Shaping a minibinder for a GntR family regulator

The target is a bacterial transcriptional regulator of the GntR family, possibly a single domain of the full protein. Its sequence is: MDNLQPAPILHVDLDDPVPAYRQIANQIRALLVAGSFRPDDRLPTVRQLAMDLGVHHNTVAEAYRILAGEGWIESRRRHGVTVLRRSAPRATEESRLAFSSRLRELVAEAVANGLSLEEIAGELGAQARRITE

The binder is a helical miniprotein of 63 residues, which starts as: MLSEAARRELRALRFSLENVLAVRARLERKGRRGEDSPEQREQLGRIRERIKEVIAEIREIEQ

In silico complex, binder last:
Amino acid sequence: MDNLQPAPILHVDLDDPVPAYRQIANQIRALLVAGSFRPDDRLPTVRQLAMDLGVHHNTVAEAYRILAGEGWIESRRRHGVTVLRRSAPRATEESRLAFSSRLRELVAEAVANGLSLEEIAGELGAQARRITE
Amino acid sequence: MLSEAARRELRALRFSLENVLAVRARLERKGRRGEDSPEQREQLGRIRERIKEVIAEIREIEQ
């Protein structure tokens, strides 16, 4: 467990072109990948998290459905959501190409916004190291 | 000494509390800068009520 992780906080920006349910799913997935939650840990219920974030119930339900379909979590009757032990799927050529394409776009945006190539490479390495620890 | 089930519940509530406190801070900052909308002012009221609820739930478990 990496003791340098900040407290897990979700940030939903309703003015972002990415839909709120996607923002929530992406941010929780990042926390799960980084080990911020362990198997059998609880997340808030759909109702609780919707109230916490000030978003519609359906927004959180859709985010949780995505994470459940990916095998990260499951809903439990009368309780919240439980983090599952997840086996990593094998990468496919499609997933590698999709990742490369999105990474190219992200790097181009970062350069356009003034980040140096050294800063970009360093951040990518730091993010990968957090996951392996 | 709390059970493992109670510890899991507390972790979920602490995650909730951190999120709702962050939302409150953001909305209060916008309000001080005159940048909040009427909808965001209403949201701040609901967020303050939610904070009270989460704290009460944490206290109930820790009793």

The site takes in the target's loop residues A7 to L10, F37 and D40 to P44, a helical stretch from Q48 to L53, and nearby G54 and H79. The binder meets it mainly with its first helix. Every structure and outcome here is a model's prediction, and none has been tested experimentally. Each mutant is built on the best design so far, the incumbent, and compared with it. Substitutions are always in the binder.

How does F to L at position 15 rate, given that F15, in the first helix, nestles among the target's P8, L10, L31, F37 and P44? Very harmful to binding, the prediction says. The model finds no reliable placement for the mutant. Leucine probably cannot fill this hydrophobic pocket as a broad, flat ring does.

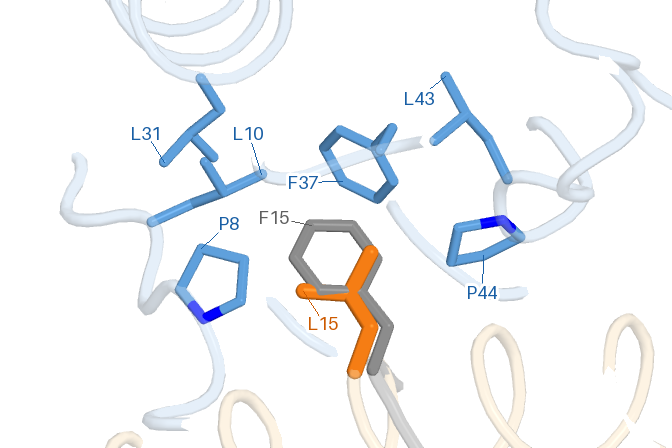
F to L at position 15 near target P8, L10, F37 and P44, with the old side chain gray, the new one orange and target residues blue. Only one of the repeated predictions is pictured each time, with dashes for its possible hydrogen bonds; the description keeps to bonds found in a majority of the models.

Will R to W at position 50, in the second helix, strengthen binding, when R50 lies against target Q48 and M51 and forms a salt bridge with D52? No, predicted binding is about as strong, and the incumbent stays. Tryptophan keeps the contact with Q48 and M51 and hydrogen-bonds to D52, which suggests that positive charge is dispensable here.

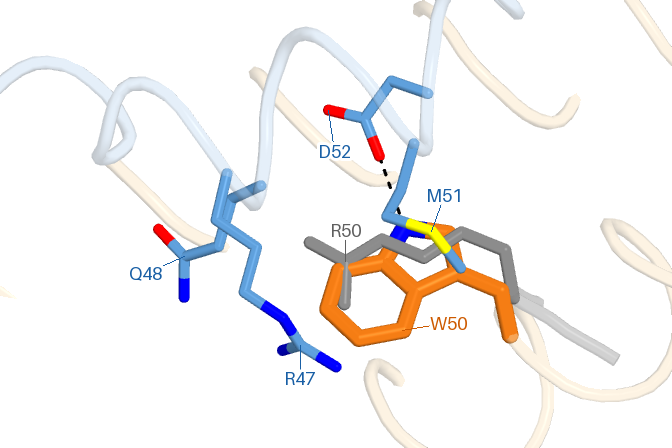
R to W at position 50 near target Q48, M51 and D52.

Is the mutant with R to T at position 50, replacing that same arginine beside target Q48, M51 and D52, going to bind worse? Yes, far worse by prediction, with no dependable docking. Threonine is presumably too short to span a gap that arginine and tryptophan both cross.

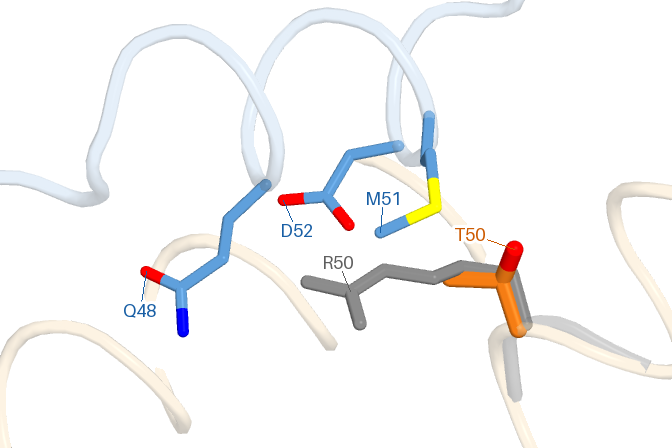
R to T at position 50, laid onto the incumbent's pose, near target Q48, M51 and D52.

What is the verdict on A to E at position 5, where the alanine, early in the first helix, has no lasting contact with the target? Beneficial to predicted binding, and this mutant becomes the incumbent. E5 forms a salt bridge with target R42, already the partner of binder E9. The added charge pairing may help in this design, though an exposed salt bridge is often worth little.

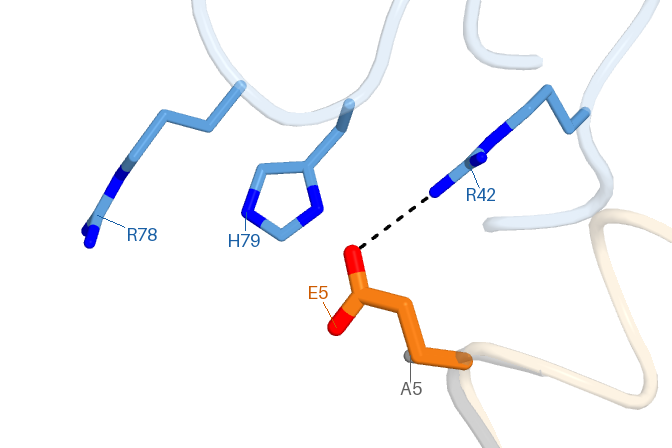
A to E at position 5 near target R42, R78 and H79.

Will A to V at position 22, where the alanine only grazes target I9, give a stronger grip? No, a much weaker one is predicted. Valine rests on I9 and binder R26 gains a hydrogen bond to the backbone of target V12, but binder A12 loses contact with L43, and binder R50 its packing against D52. Valine's branch, close to the helix backbone, may nudge the binder out of position.

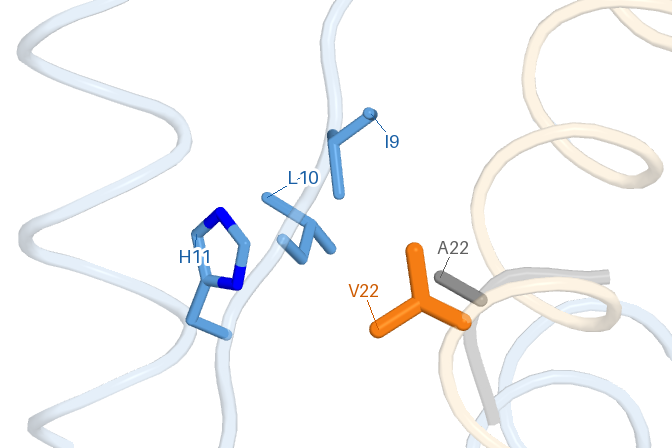
A to V at position 22 near target I9, L10 and H11.

Does V to A at position 20, where the valine leans on target D52, make for worse binding? No, the model expects better, and this is the new incumbent. Alanine still touches D52, and I47 of the binder's second helix now reaches it too. The smaller side chain plausibly lets both helices settle around the aspartate.

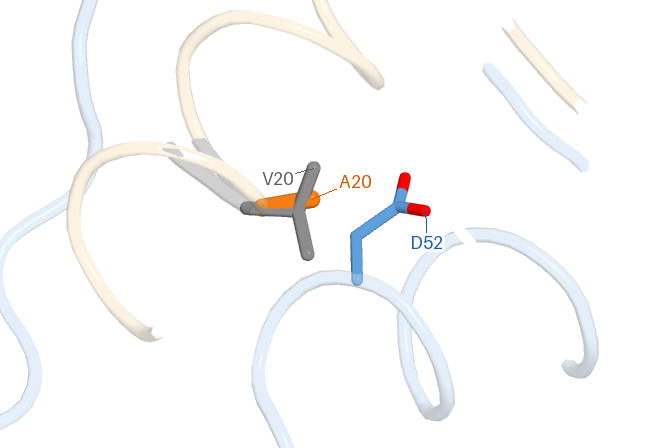
V to A at position 20 near target D52.

How do F to Y at position 15 and E to V at position 18 rate together, with F15 in its pocket and E18 now touching target A7? Very harmful, as computed, and no trustworthy complex emerges. Tyrosine may push a hydroxyl into nonpolar surroundings, and valine suits helices poorly, but neither can be blamed individually.

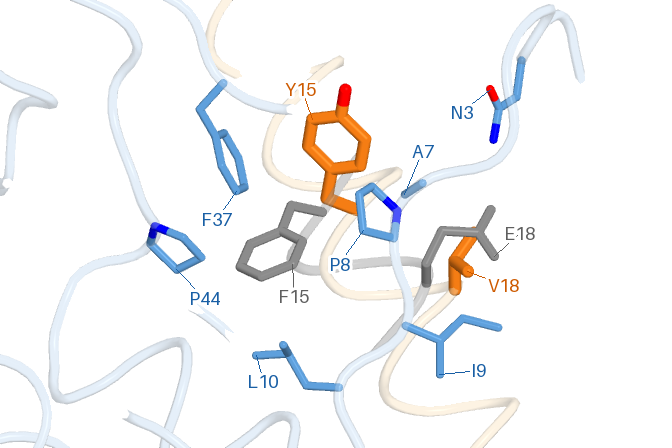
F to Y at position 15 and E to V at position 18 near target A7, P8, L10, F37 and P44.

Will F to I at position 15, replacing the ring among target P8, L10, L31, F37 and P44, tighten binding? No, it is predicted to weaken it greatly, and the model cannot settle on a pose. Isoleucine is as hydrophobic as leucine, so the pocket seems to demand shape as well as greasiness.

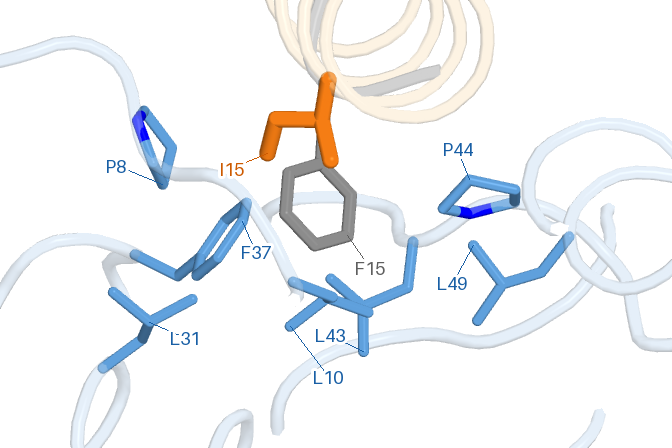
F to I at position 15, laid onto the incumbent's pose, near target P8, L10, L31, F37 and P44.

Is binding going to be worse with E to A at position 18 and V to T at position 23, where E18 touches target A7 and V23 touches L53? No, it is predicted to be better, and both substitutions enter the incumbent. A18 keeps the contact with A7, while T23 hydrogen-bonds to the backbone of D52. Binder N19 gains a hydrogen bond to the P8 backbone and binder A22 settles on I9, although F15 loses touch with L31 and N19 stops packing against L10. Threonine's hydroxyl and alanine's small size may both help, but their shares cannot be separated.

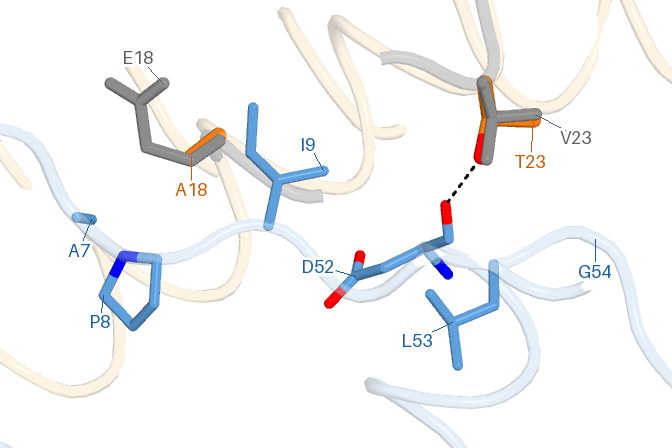
E to A at position 18 and V to T at position 23 near target A7, I9, D52 and L53.

How does F to L at position 15 rate in this incumbent, where the ring touches target P8, L10, F37 and P44? Very harmful in the model, which again cannot place the binder with any certainty. The gains elsewhere apparently do not make up for the ring.

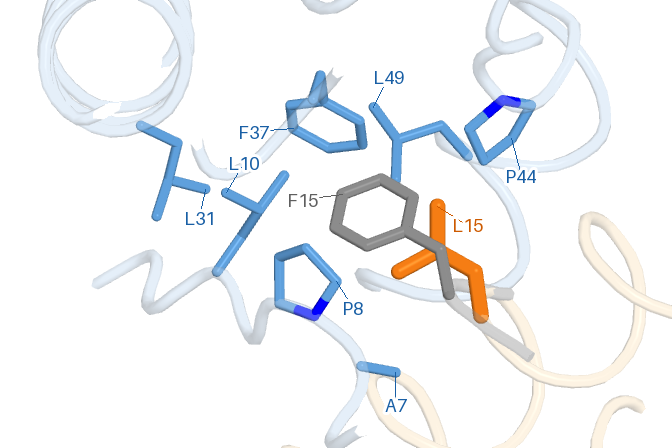
F to L at position 15 near target P8, L10, F37 and P44.

Will N to L at position 19 improve engagement, when N19 hydrogen-bonds to the backbone of target P8 and L10 and touches I9 and L53? No, predicted binding is far weaker. Leucine contacts I9, L10, D52 and L53 but cannot make those hydrogen bonds. Binder F15 regains L31 yet loses L10, and binder A20 and A22 lose their contacts. Leaving the target's backbone without a polar partner is the likely cost.

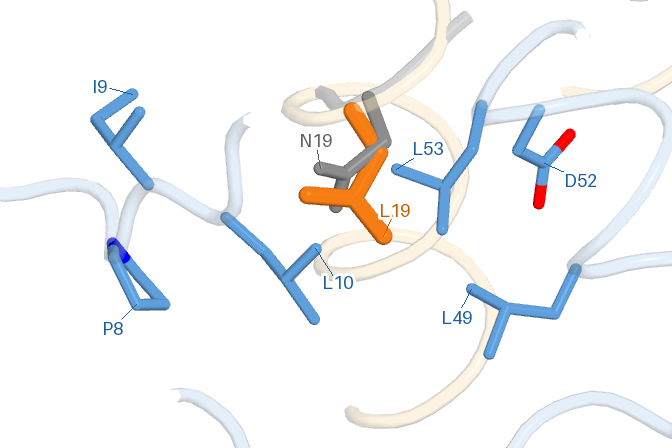
N to L at position 19 near target P8, I9, L10 and L53.

Does S to L at position 16, where the serine hydrogen-bonds to target D52, bind worse? Yes, much worse, according to the model. Leucine lies against P44 and Q48 with no bond to D52, and binder R8 and Q43 lose their hydrogen bonds to the backbone of D40 and G54. The bulkier side chain probably pries the binder away while depriving the aspartate of a partner.

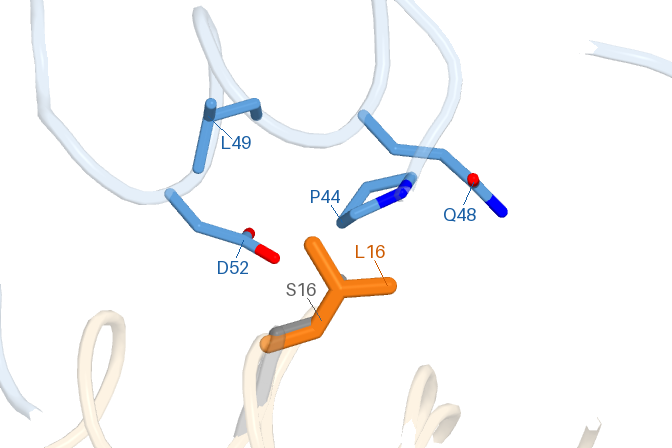
S to L at position 16 near target P44, Q48 and D52.

What of E to A at position 5, where the glutamate pairs with target R42? Neutral for binding, the model suggests, so E5 stays. Alanine makes no lasting contact, binder R11 moves near the like-charged target R38, and binder Q43 rests on G54. The salt bridge seems to matter little in this incumbent, and the contacts do not explain why the reverse substitution helps the starting design.

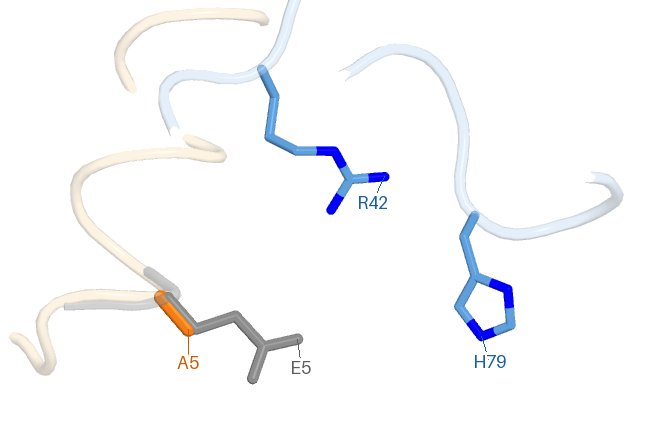
E to A at position 5 near target R42 and H79.

Will A to F at position 22, where the alanine now sits on target I9, bind more strongly? No, about as strongly in the prediction, and A22 remains. The ring touches target I9 and H11. Size alone therefore seems not to be valine's problem here; its branching may be, although the two mutants come from different incumbents.

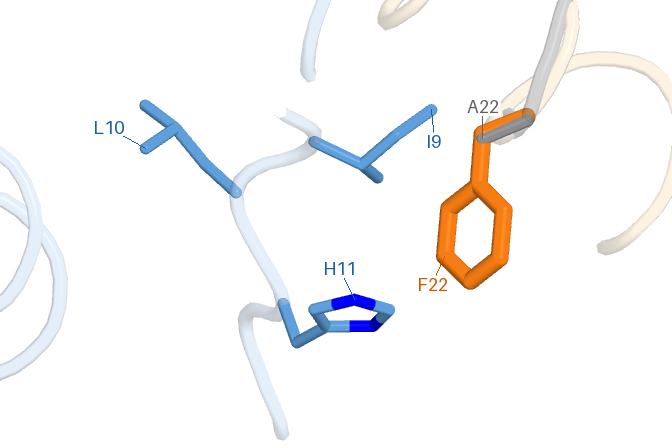
A to F at position 22 near target I9 and H11.

Is R to H at position 11, where the arginine forms a salt bridge with target D41, going to bind worse? No, about equally as modelled, and R11 is kept. Histidine hydrogen-bonds to the backbone of target S36 and touches F37, which may offset the lost charge pair.

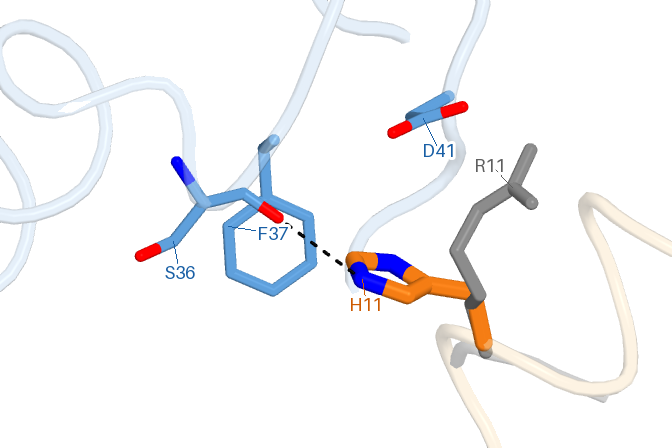
R to H at position 11 near target S36, F37 and D41.

How does T to F at position 23 rate, given the threonine's hydrogen bond to the backbone of target D52? Neutral by prediction, leaving the incumbent in place. The ring spreads over D52, L53 and G54, while binder Q43 loses its hydrogen bond to the G54 backbone. Wider packing appears to compensate for the polar contacts.

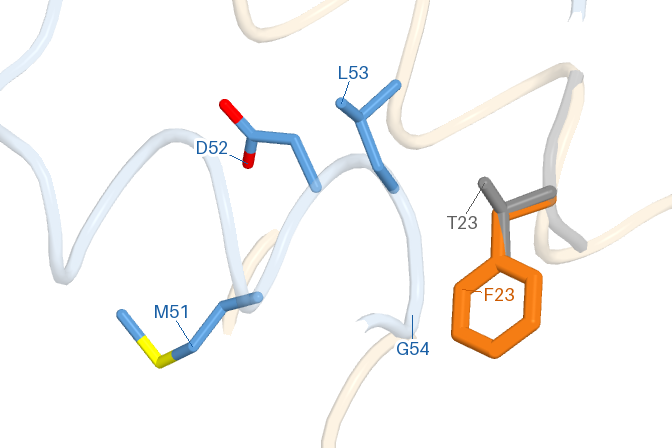
T to F at position 23 near target D52, L53 and G54.

Will E to D at position 5, where the glutamate bridges to target R42, strengthen the hold? No, the computed strength is about the same, and E5 stays. The shorter aspartate still pairs with R42, consistent with an undemanding position.

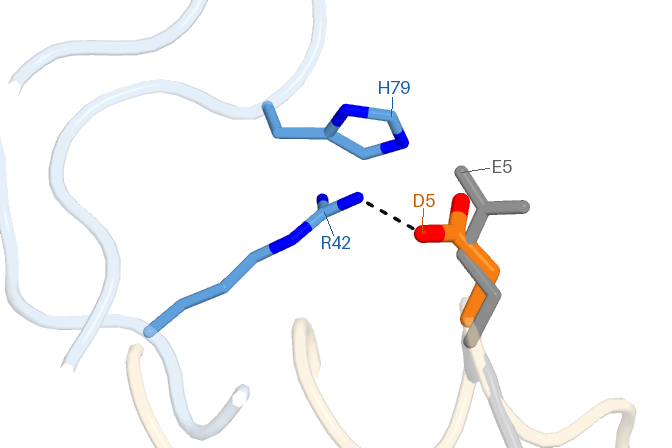
E to D at position 5 near target R42 and H79.

Does N to H at position 19, replacing the amide bonded to the backbone of target P8 and L10, bind worse? Yes, far worse in the prediction. Histidine keeps the bond to L10 and touches I9, L10, D52 and L53, but the bond to P8 disappears and binder A22 leaves I9. Polarity alone seems insufficient, as the bulkier ring probably cannot match the amide's fit.

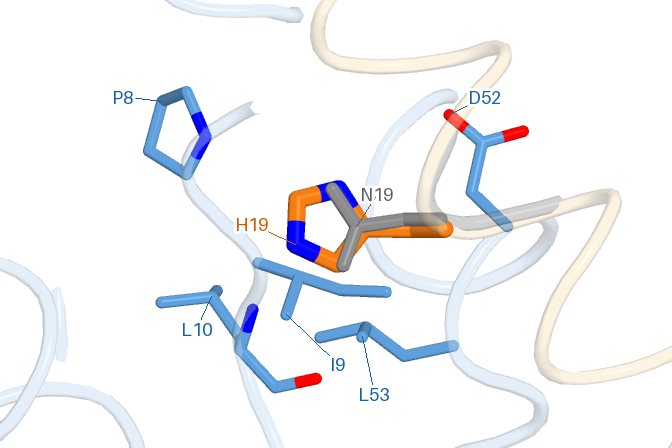
N to H at position 19 near target P8, I9, L10 and L53.

The best design carries A to E at position 5, E to A at position 18, V to A at position 20 and V to T at position 23. It is predicted to bind far better than the start, with a confidently modelled interface. Its sequence is: MLSEEARRELRALRFSLANALATRARLERKGRRGEDSPEQREQLGRIRERIKEVIAEIREIEQ

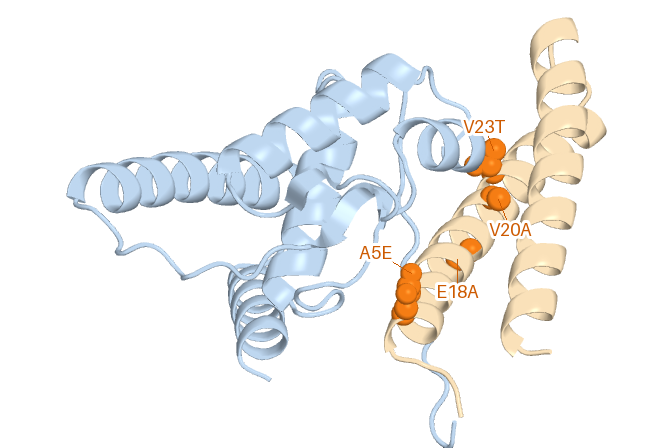
The final complex, with the target pale blue, the binder pale orange and the side chains that differ from the start as orange spheres.

So what does this target want from a binder? The predictions favor phenylalanine at position 15, in the pocket of target P8, L10, F37 and P44, and asparagine at 19, bonded to the backbone of the target's P8 to L10 loop. Around target D52 they favor a small hydrogen-bonding serine at 16, alanine at 20, and a long or large side chain at 50, either arginine or tryptophan. Alanine at 18 and threonine at 23 are favored as a pair.

The rim is more forgiving. The binder's E5, E9 and R11 complement target R42 and D41, yet positions 5 and 11 can lose their salt bridges in the best design, and 22 and 23 accept phenylalanine. The predictions argue against leucine or isoleucine at 15, leucine at 16, leucine or histidine at 19, valine at 22 and threonine at 50.